# Side-chain swaps in a minibinder against a Paenibacillus MmcQ/YjbR family protein

The target was an MmcQ/YjbR family DNA-binding protein from Paenibacillus, possibly a single domain of it. Its binding site was a set of strands bordered by loops, mixing charged and nonpolar side chains. All structures and outcomes described here were computed, and none was measured in the laboratory.

Target sequence: MANHYDVYYKDNEFMNRIREIGLSFPGAEEKPDELGHITFKVKDKTFVRVGEREGVYSASLRTSKETQSFVLSDQSAPYYRTPYVGQHGWISVASDADIDWEHVKQLAEEAYLRTAPKKKKA

Starting minibinder, 71 residues: QEESDDERRKEERKRIIKKMFLAAIKAIREQDDPKVRKQQIDQLIAILIKLVPDEDMLIDLLLMLPWMNPQ

Modelled complex:
């Protein structure tokens, strides 16, 4: 019997794009959370999280508060403050928006670098 | 090696918190009244902030909360 991960995260364009980005960084691993939603972690710390609700996917990115403020000031961009964790600088984008994937990749890189403190040595 | 008992206690506490969290999430998902559901979420957040000292774990749990919008 398929679990939530197998049905919603396996073969779709949004997931293909976010996996390509999330796994492009040294030591990054894809892991399901306790509810079966996909996370991208480095040294067991999450820098990107994917969720799904009623067929709409979201990617949430662990940016700085400064980056969050700058990105959210552009009301033409599809980013929004991630619920519950926005005070920690997280921003999100949803699959039903017009996504600039190069910009998402840049934000994911920031999230990764902020999360992986020993990356420059490796 | 002497720290393995301390790490075992920390891991067991994390496991207990996650079990409580998952039970709370199940109840929240079954709640049809959006006002009650919001109250349940707010109560769970307050509990998690008090119980979970590790910011990374707290963030992971908060990311699993159901959200109703974008804002």
């Amino acid at each position: 019997m398929a679990n939530h991960y197998d049905v919603y995260y396996k073969d779709n364009e949004f997931m293909n794009r976010i996996r390509e980005i999330g796994l492009s960084f040294p030591g990054a691993e894809e892991k399901p959370d306790e509810l079966g939603h996909i996370t991208f972690k480095v040294k067991d710390k999450t820098f990107v999280r994917v969720g799904e609700r009623e067929g709409v996917y979201s990617a949430s990115l662990r940016t700085s508060k400064e980056t969050q403020s700058f990105v959210l000031s552009d009301q033409s961009a599809p980013y929004y403050r991630t619920p519950y964790v926005g005070q920690h600088g997280w921003i999100s984008v949803a699959s039903d928006a017009d996504i600039d994937w190069e910009h998402v990749k840049q934000l994911a890189e920031e999230a990764y670098l902020r999360t992986a403190p020993k990356k420059k040595k490796a | 090696q002497e720290e393995s008992d301390d790490e075992r206690r920390k891991e067991e506490r994390k496991r207990i918190i996650k079990k409580m969290f998952l039970a709370a999430i199940k109840a929240i998902r079954e709640q049809d009244d959006p006002k009650v559901r919001k109250q349940q979420i707010d109560q769970l957040i307050a509990i998690l902030i008090k119980l979970v000292p590790d910011e990374d774990m707290l963030i992971d749990l908060l990311l699993m909360l159901p959200w109703m919008n974008p804002q």

The binder's helix 3 lay across the site, with helix 1 beside target E34 and L35 and helix 2 beside target Y84. Each round made two swaps in the binder and compared the variant with the parent, the best design up to that point.

## The strand face and its flanking loops

Round 1 introduced L22F/L63Y, with a large predicted loss. In the parent, binder L22 on helix 1 rested against target E34 and L35. Binder L63 on helix 3 nestled among target R49, V85 and W90, its backbone hydrogen-bonding to R49. The variant could not be placed on the target with confidence. The aromatic rings may have been too bulky, although neither swap could be blamed individually.

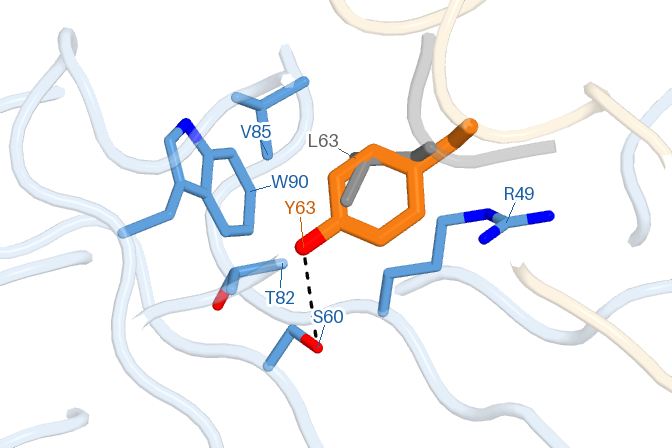
L63Y beside target R49, V85 and W90, with the old side chain in gray, the new one in orange and target residues in blue. Throughout, dashed lines are the polar contacts of just the one model drawn; the text counts only contacts that most of the models share.

In round 2, I41L/L65F scored far below the parent. Binder I41 on helix 2 and L65 on helix 3 had both leaned on target Y84. F65 still did, but L41 made no lasting contact. Binder P66 also lost its backbone hydrogen bond to Y84, and binder W67 left target T82 and P83. The swaps preserved hydrophobicity, so the fit against this loop probably depended on shape as well.

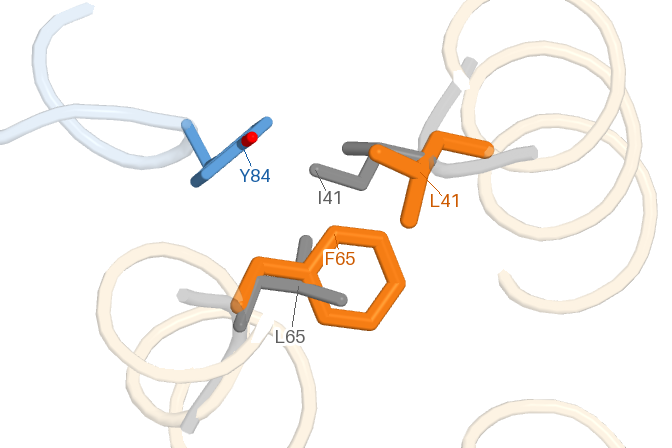
L65F and I41L around target Y84.

The helix 1 swaps of round 3, K18F/R29L, gave a predicted loss. Binder F18 lay against target E34 as the lysine had, but an uncharged ring could not keep the salt bridge, a plausible cost. Binder R29 had only grazed target L35, and L29 had no persistent contact. Binder M64 also lost touch with E34.

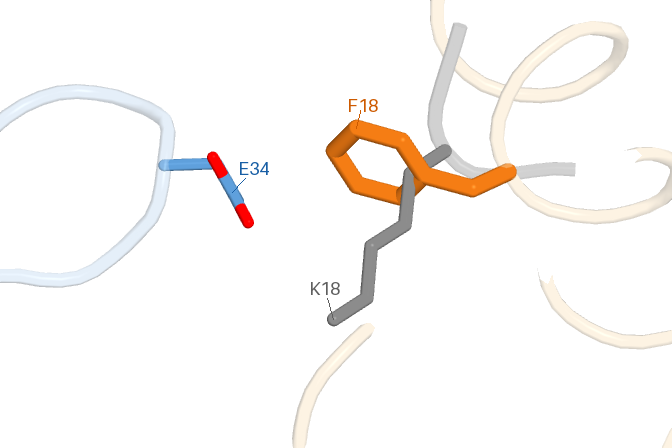
K18F next to target E34.

Round 4 shortened two helix 3 side chains with I59V/L63T and scored far below the parent. Binder V59 still met target H88 and W90, and T63 retained all the leucine's partners. The binder shifted, however, gaining contacts elsewhere while giving up those of its M64, P66 and W67 with target E34, Y84 and T82, respectively. Smaller, β-branched residues may have filled this nonpolar patch less well, and they also favor helices less than leucine does.

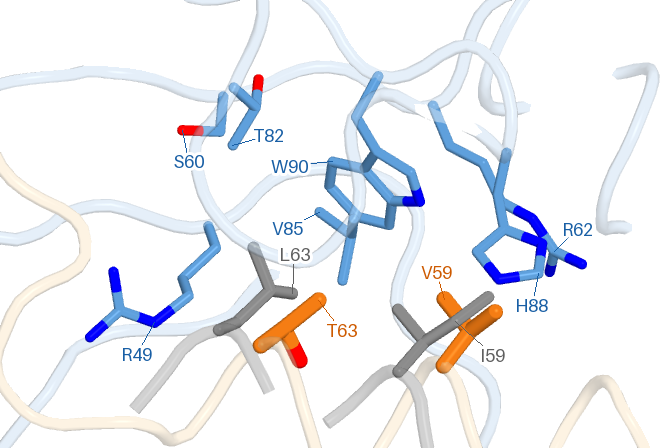
L63T and I59V near target R49, V85, H88 and W90.

## The end of helix 3 and its surroundings

Round 5, M64Q/N69K, produced a predicted gain and became the new parent. Binder M64 had simply rested on target D33, E34 and L35. Q64 stayed against D33 and L35 and added hydrogen bonds to E34 and to the backbone of E34 and L35. Glutamine has a similar reach to methionine, but its amide can satisfy exposed polar groups. In the binder's terminal loop, N69 had lacked a stable partner, whereas K69 lay on target Y80 and formed a salt bridge with target D96. Either swap, or both, could have supplied the gain.

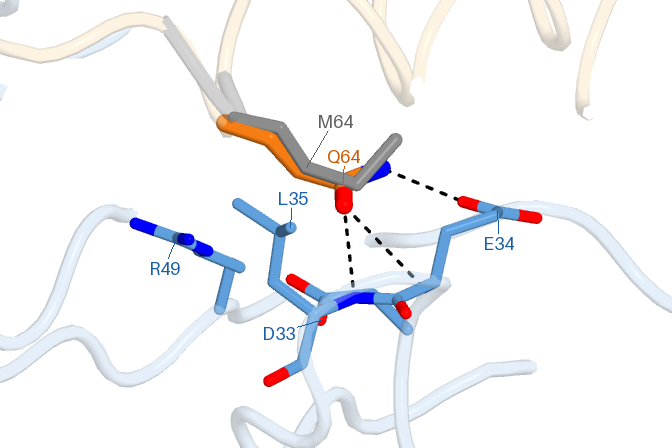
M64Q beside target D33, E34 and L35.

With E55D/Q64L, round 6 scored below this parent. Binder L64 still touched target D33 and L35, but its nonpolar side chain could not reproduce the glutamine's hydrogen bonds. At the other end of helix 3, binder E55 had hydrogen-bonded to target H88, which the shorter aspartate scarcely reached. The missing polar interactions probably outweighed the new contacts of binder L62 with target Y84 and binder W67 with target R49.

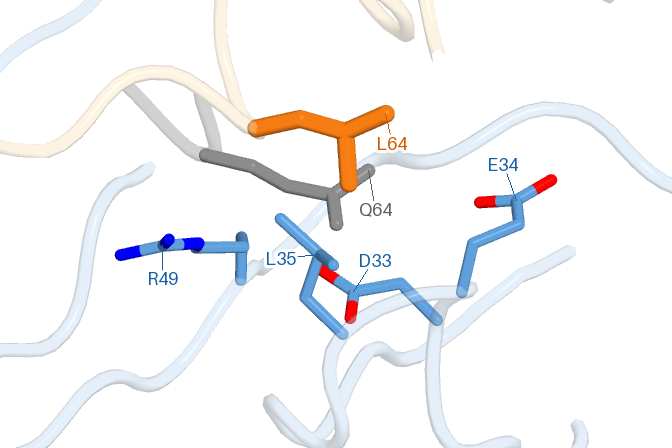
Q64L beside target D33, E34 and L35.

Round 7 tested I25W/L62R, and the result was a predicted loss. On helix 1, binder W25 touched target L35 just as the isoleucine had, finding no further partner for its larger ring. Binder R62 exchanged the leucine's contact with target V85 for contact with target Y84 and a hydrogen bond to its backbone. Binder W67 gained a backbone hydrogen bond to target R53. These extra bonds may not have compensated for losing the nonpolar pairing with V85.

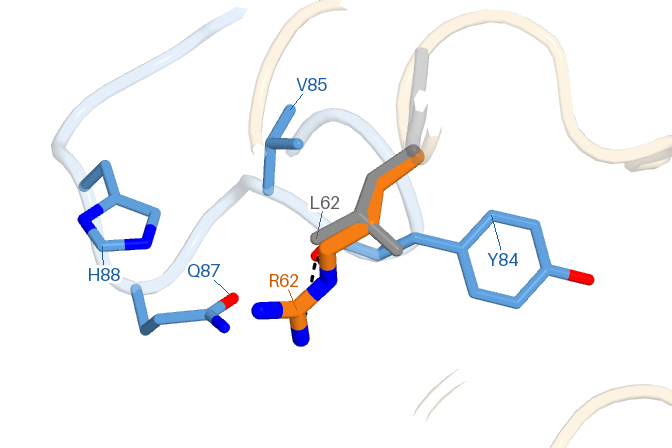
L62R near target Y84 and V85.

In round 8, P66E/W67F scored above the parent and replaced it. Binder P66 had offered a backbone hydrogen bond to target Y84. E66 instead formed a salt bridge with target R49, made a backbone hydrogen bond to target R53, and lay against target P83 and Y84. Binder W67 had rested on target Y80, P83 and Y84, whereas F67 settled on the strands, among target H37, R49, G51, E52 and R53, with a backbone hydrogen bond to H37.

The binder's pose shifted, its M68 left R53, and its K69 lost both Y80 and D96. An acid beside an arginine and a flat ring on the strands plausibly repaid those losses, though their contributions were not separated.

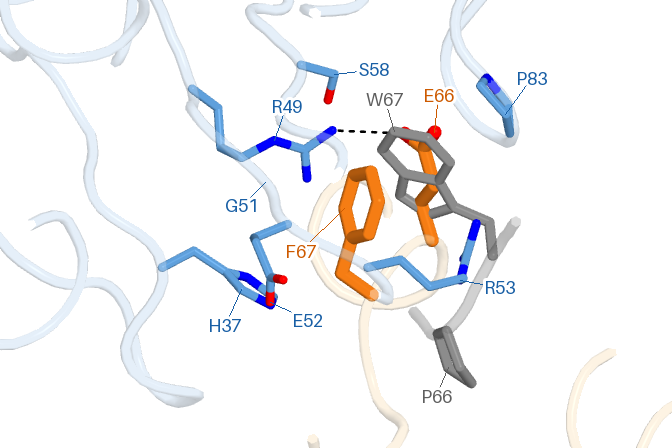
W67F and P66E among target H37, R49, R53 and P83, with the old binder laid onto the new pose.

## Helices 1 and 2 and the interface margins

Round 9 combined Q31E/I45A for a predicted loss. Binder position 31, in a loop, had no regular target contact with either residue. On helix 2, A45 still touched target Y84, but offered it much less surface than isoleucine. Binder D42 and L62 picked up contacts with Y84, while binder E66 lost both that residue and its backbone bond to target R53. The smaller side chain may have let the packing around the tyrosine rearrange unfavorably.

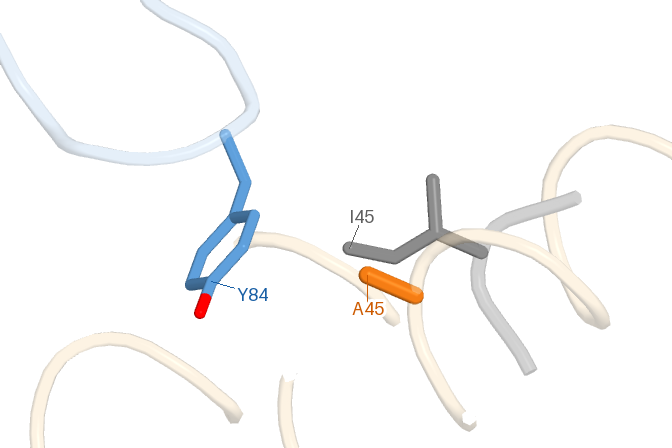
I45A next to target Y84.

The E3K/I25L variant of round 10 scored below the parent. Binder position 3 stayed clear of the target despite its charge reversal. Binder L25 kept the contact with target L35, but binder F21, a helical turn away, lost its own. The change in branching may have disturbed how the two side chains shared L35.

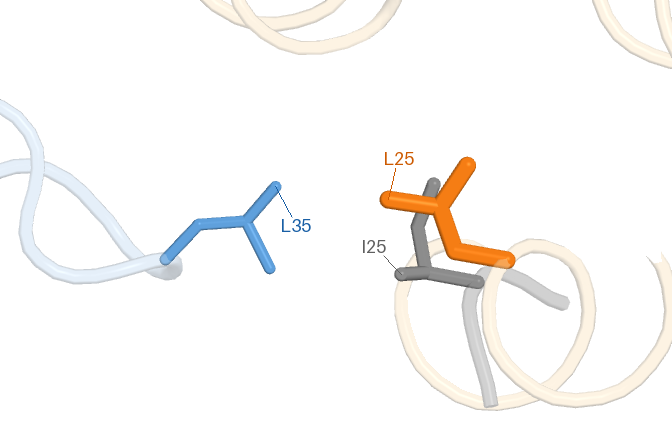
I25L next to target L35.

Round 11, I41L/D56L, brought a predicted loss. Binder D56 on helix 3 had formed salt bridges with target K45 and R62. L56 merely touched K45, leaving both positive charges without that partner. Binder L41 only brushed target Y84, echoing its poor contact in round 2, so both swaps could have contributed.

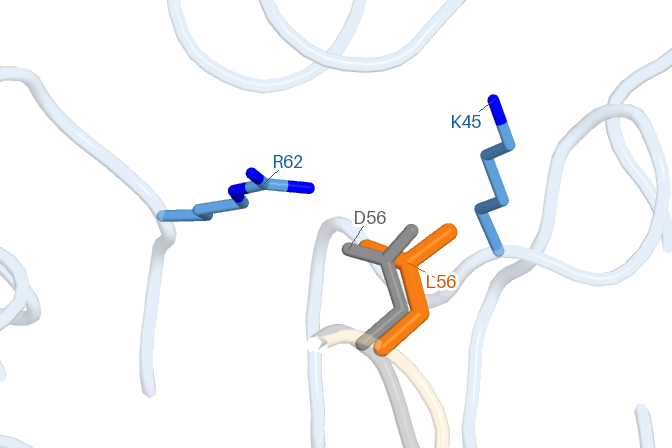
D56L near target K45 and R62.

In round 12, I25L/I47Q also scored below the parent. Binder position 47 on helix 2 did not engage the target before or after. Binder L25 again held target L35 while binder F21 lost it. The same pattern with two different accompanying swaps pointed to I25L, although it was never tested alone.

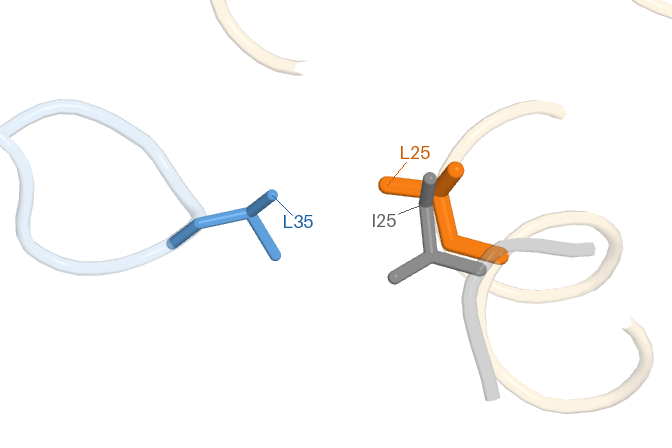
I25L alongside target L35.

## Helix 3 along the strands

Round 13 made the swaps R29G/L65K, and the predicted loss was large. Binder L65 had sat against target Y84, while binder R29 made only glancing contact with target L35. No reliable binding pose emerged, so the new contacts could not be read. Lysine may have suited the tyrosine's surroundings poorly, and glycine may have loosened helix 1.

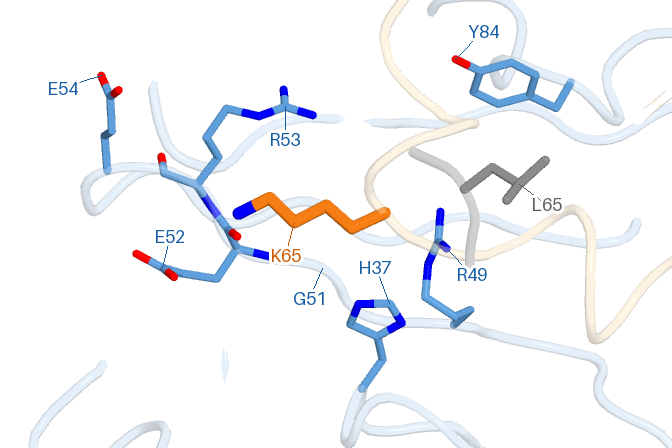
L65K with target R49, R53 and Y84, the variant laid onto the parent's pose.

E55S/E66Y, in round 14, scored far below the parent. Binder S55 no longer reached target H88. Binder Y66 kept target P83 and Y84 and the backbone bond to target R53, but could not form the salt bridge with target R49, which paired with binder D60 instead. Binder L63 lost its backbone bond to R49, and binder F67 left target H37 and E52. Removing the two glutamates seemed to unsettle both ends of the helix.

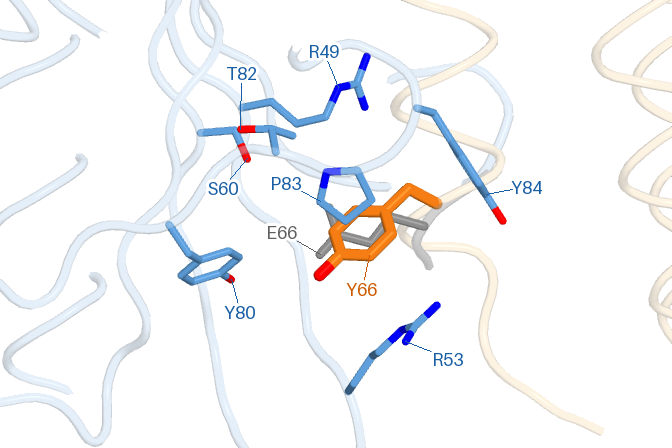
E66Y among target R49, R53, P83 and Y84.

Round 15 applied D60G/L63V, with a large predicted loss. Binder D60 had made a salt bridge with target K41 and a hydrogen bond to target T46, and glycine made neither. Binder V63 kept the leucine's partners, yet binder L62 left target V85, and binder E66 lost its bonds to target R49 and R53. Both replacements are poorer helix formers, which may explain why the disruption spread.

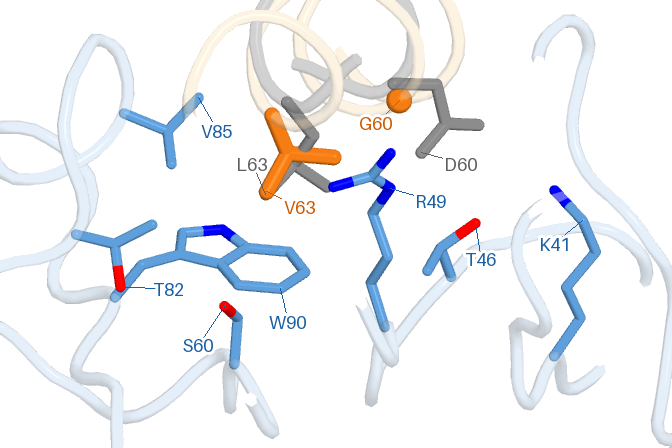
L63V and D60G near target K41, T46, R49, V85 and W90.

In round 16, L63F/E66K scored far below the parent. Binder F63 kept target R49 and V85 and reached target S60 and T82, but lost target W90 and the backbone bond to R49. Binder K66 retained only target P83 and Y84, replacing R49's acidic partner with a like charge. Binder F67 lost target R49, E52 and R53. Crowding and charge repulsion were both plausible causes.

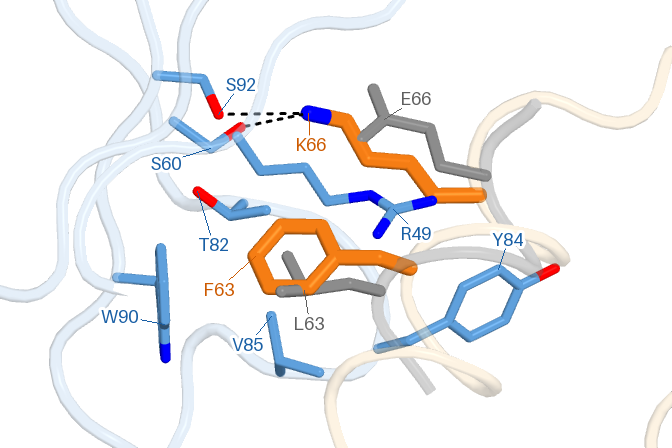
E66K and L63F around target R49, Y84, V85 and W90.

## The resulting design

The best design came from round 8. It carried M64Q/P66E/W67F/N69K, scored above the starting binder and had a confidently predicted interface.

Final sequence: QEESDDERRKEERKRIIKKMFLAAIKAIREQDDPKVRKQQIDQLIAILIKLVPDEDMLIDLLLQLEFMKPQ

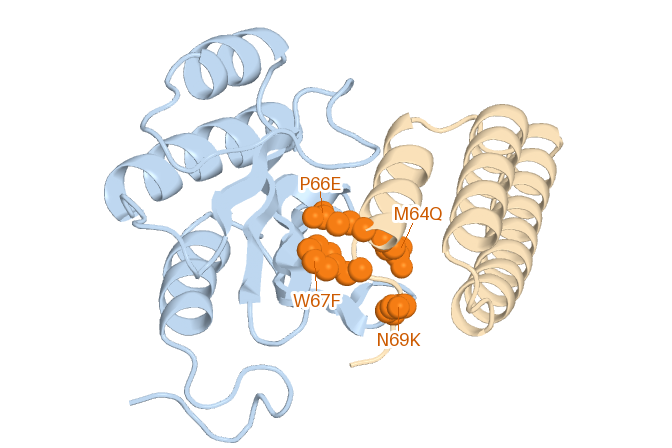
The final complex, with the target in pale blue, the binder in pale orange and the side chains that differ from the start as orange spheres.

## What the target asks of a binder

Because swaps came in pairs, preferences at single positions remained inferences. The predictions favored a helix 3 with a nonpolar center: binder I59, L62 and L63 covering target H88, V85 and W90. Around it they favored acids, with binder D56 facing target K45 and R62, D60 facing target K41, E66 facing target R49, and E55 long enough to reach target H88. Binder position 64 suited an amide that could hydrogen-bond to the target's E34–L35 loop, and position 67 suited a phenyl ring on the strands near target H37.

At the margins, the models favored binder I41, I45 and L65 around target Y84, binder F21 and I25 on target L35, and binder K18 paired with target E34. They disfavored removing or reversing the interface charges, putting basic residues at binder positions 62 and 65, and exchanging isoleucine for leucine at 25 or 41. Every variant that replaced binder L63, whether with a larger or a smaller side chain, showed a large predicted loss.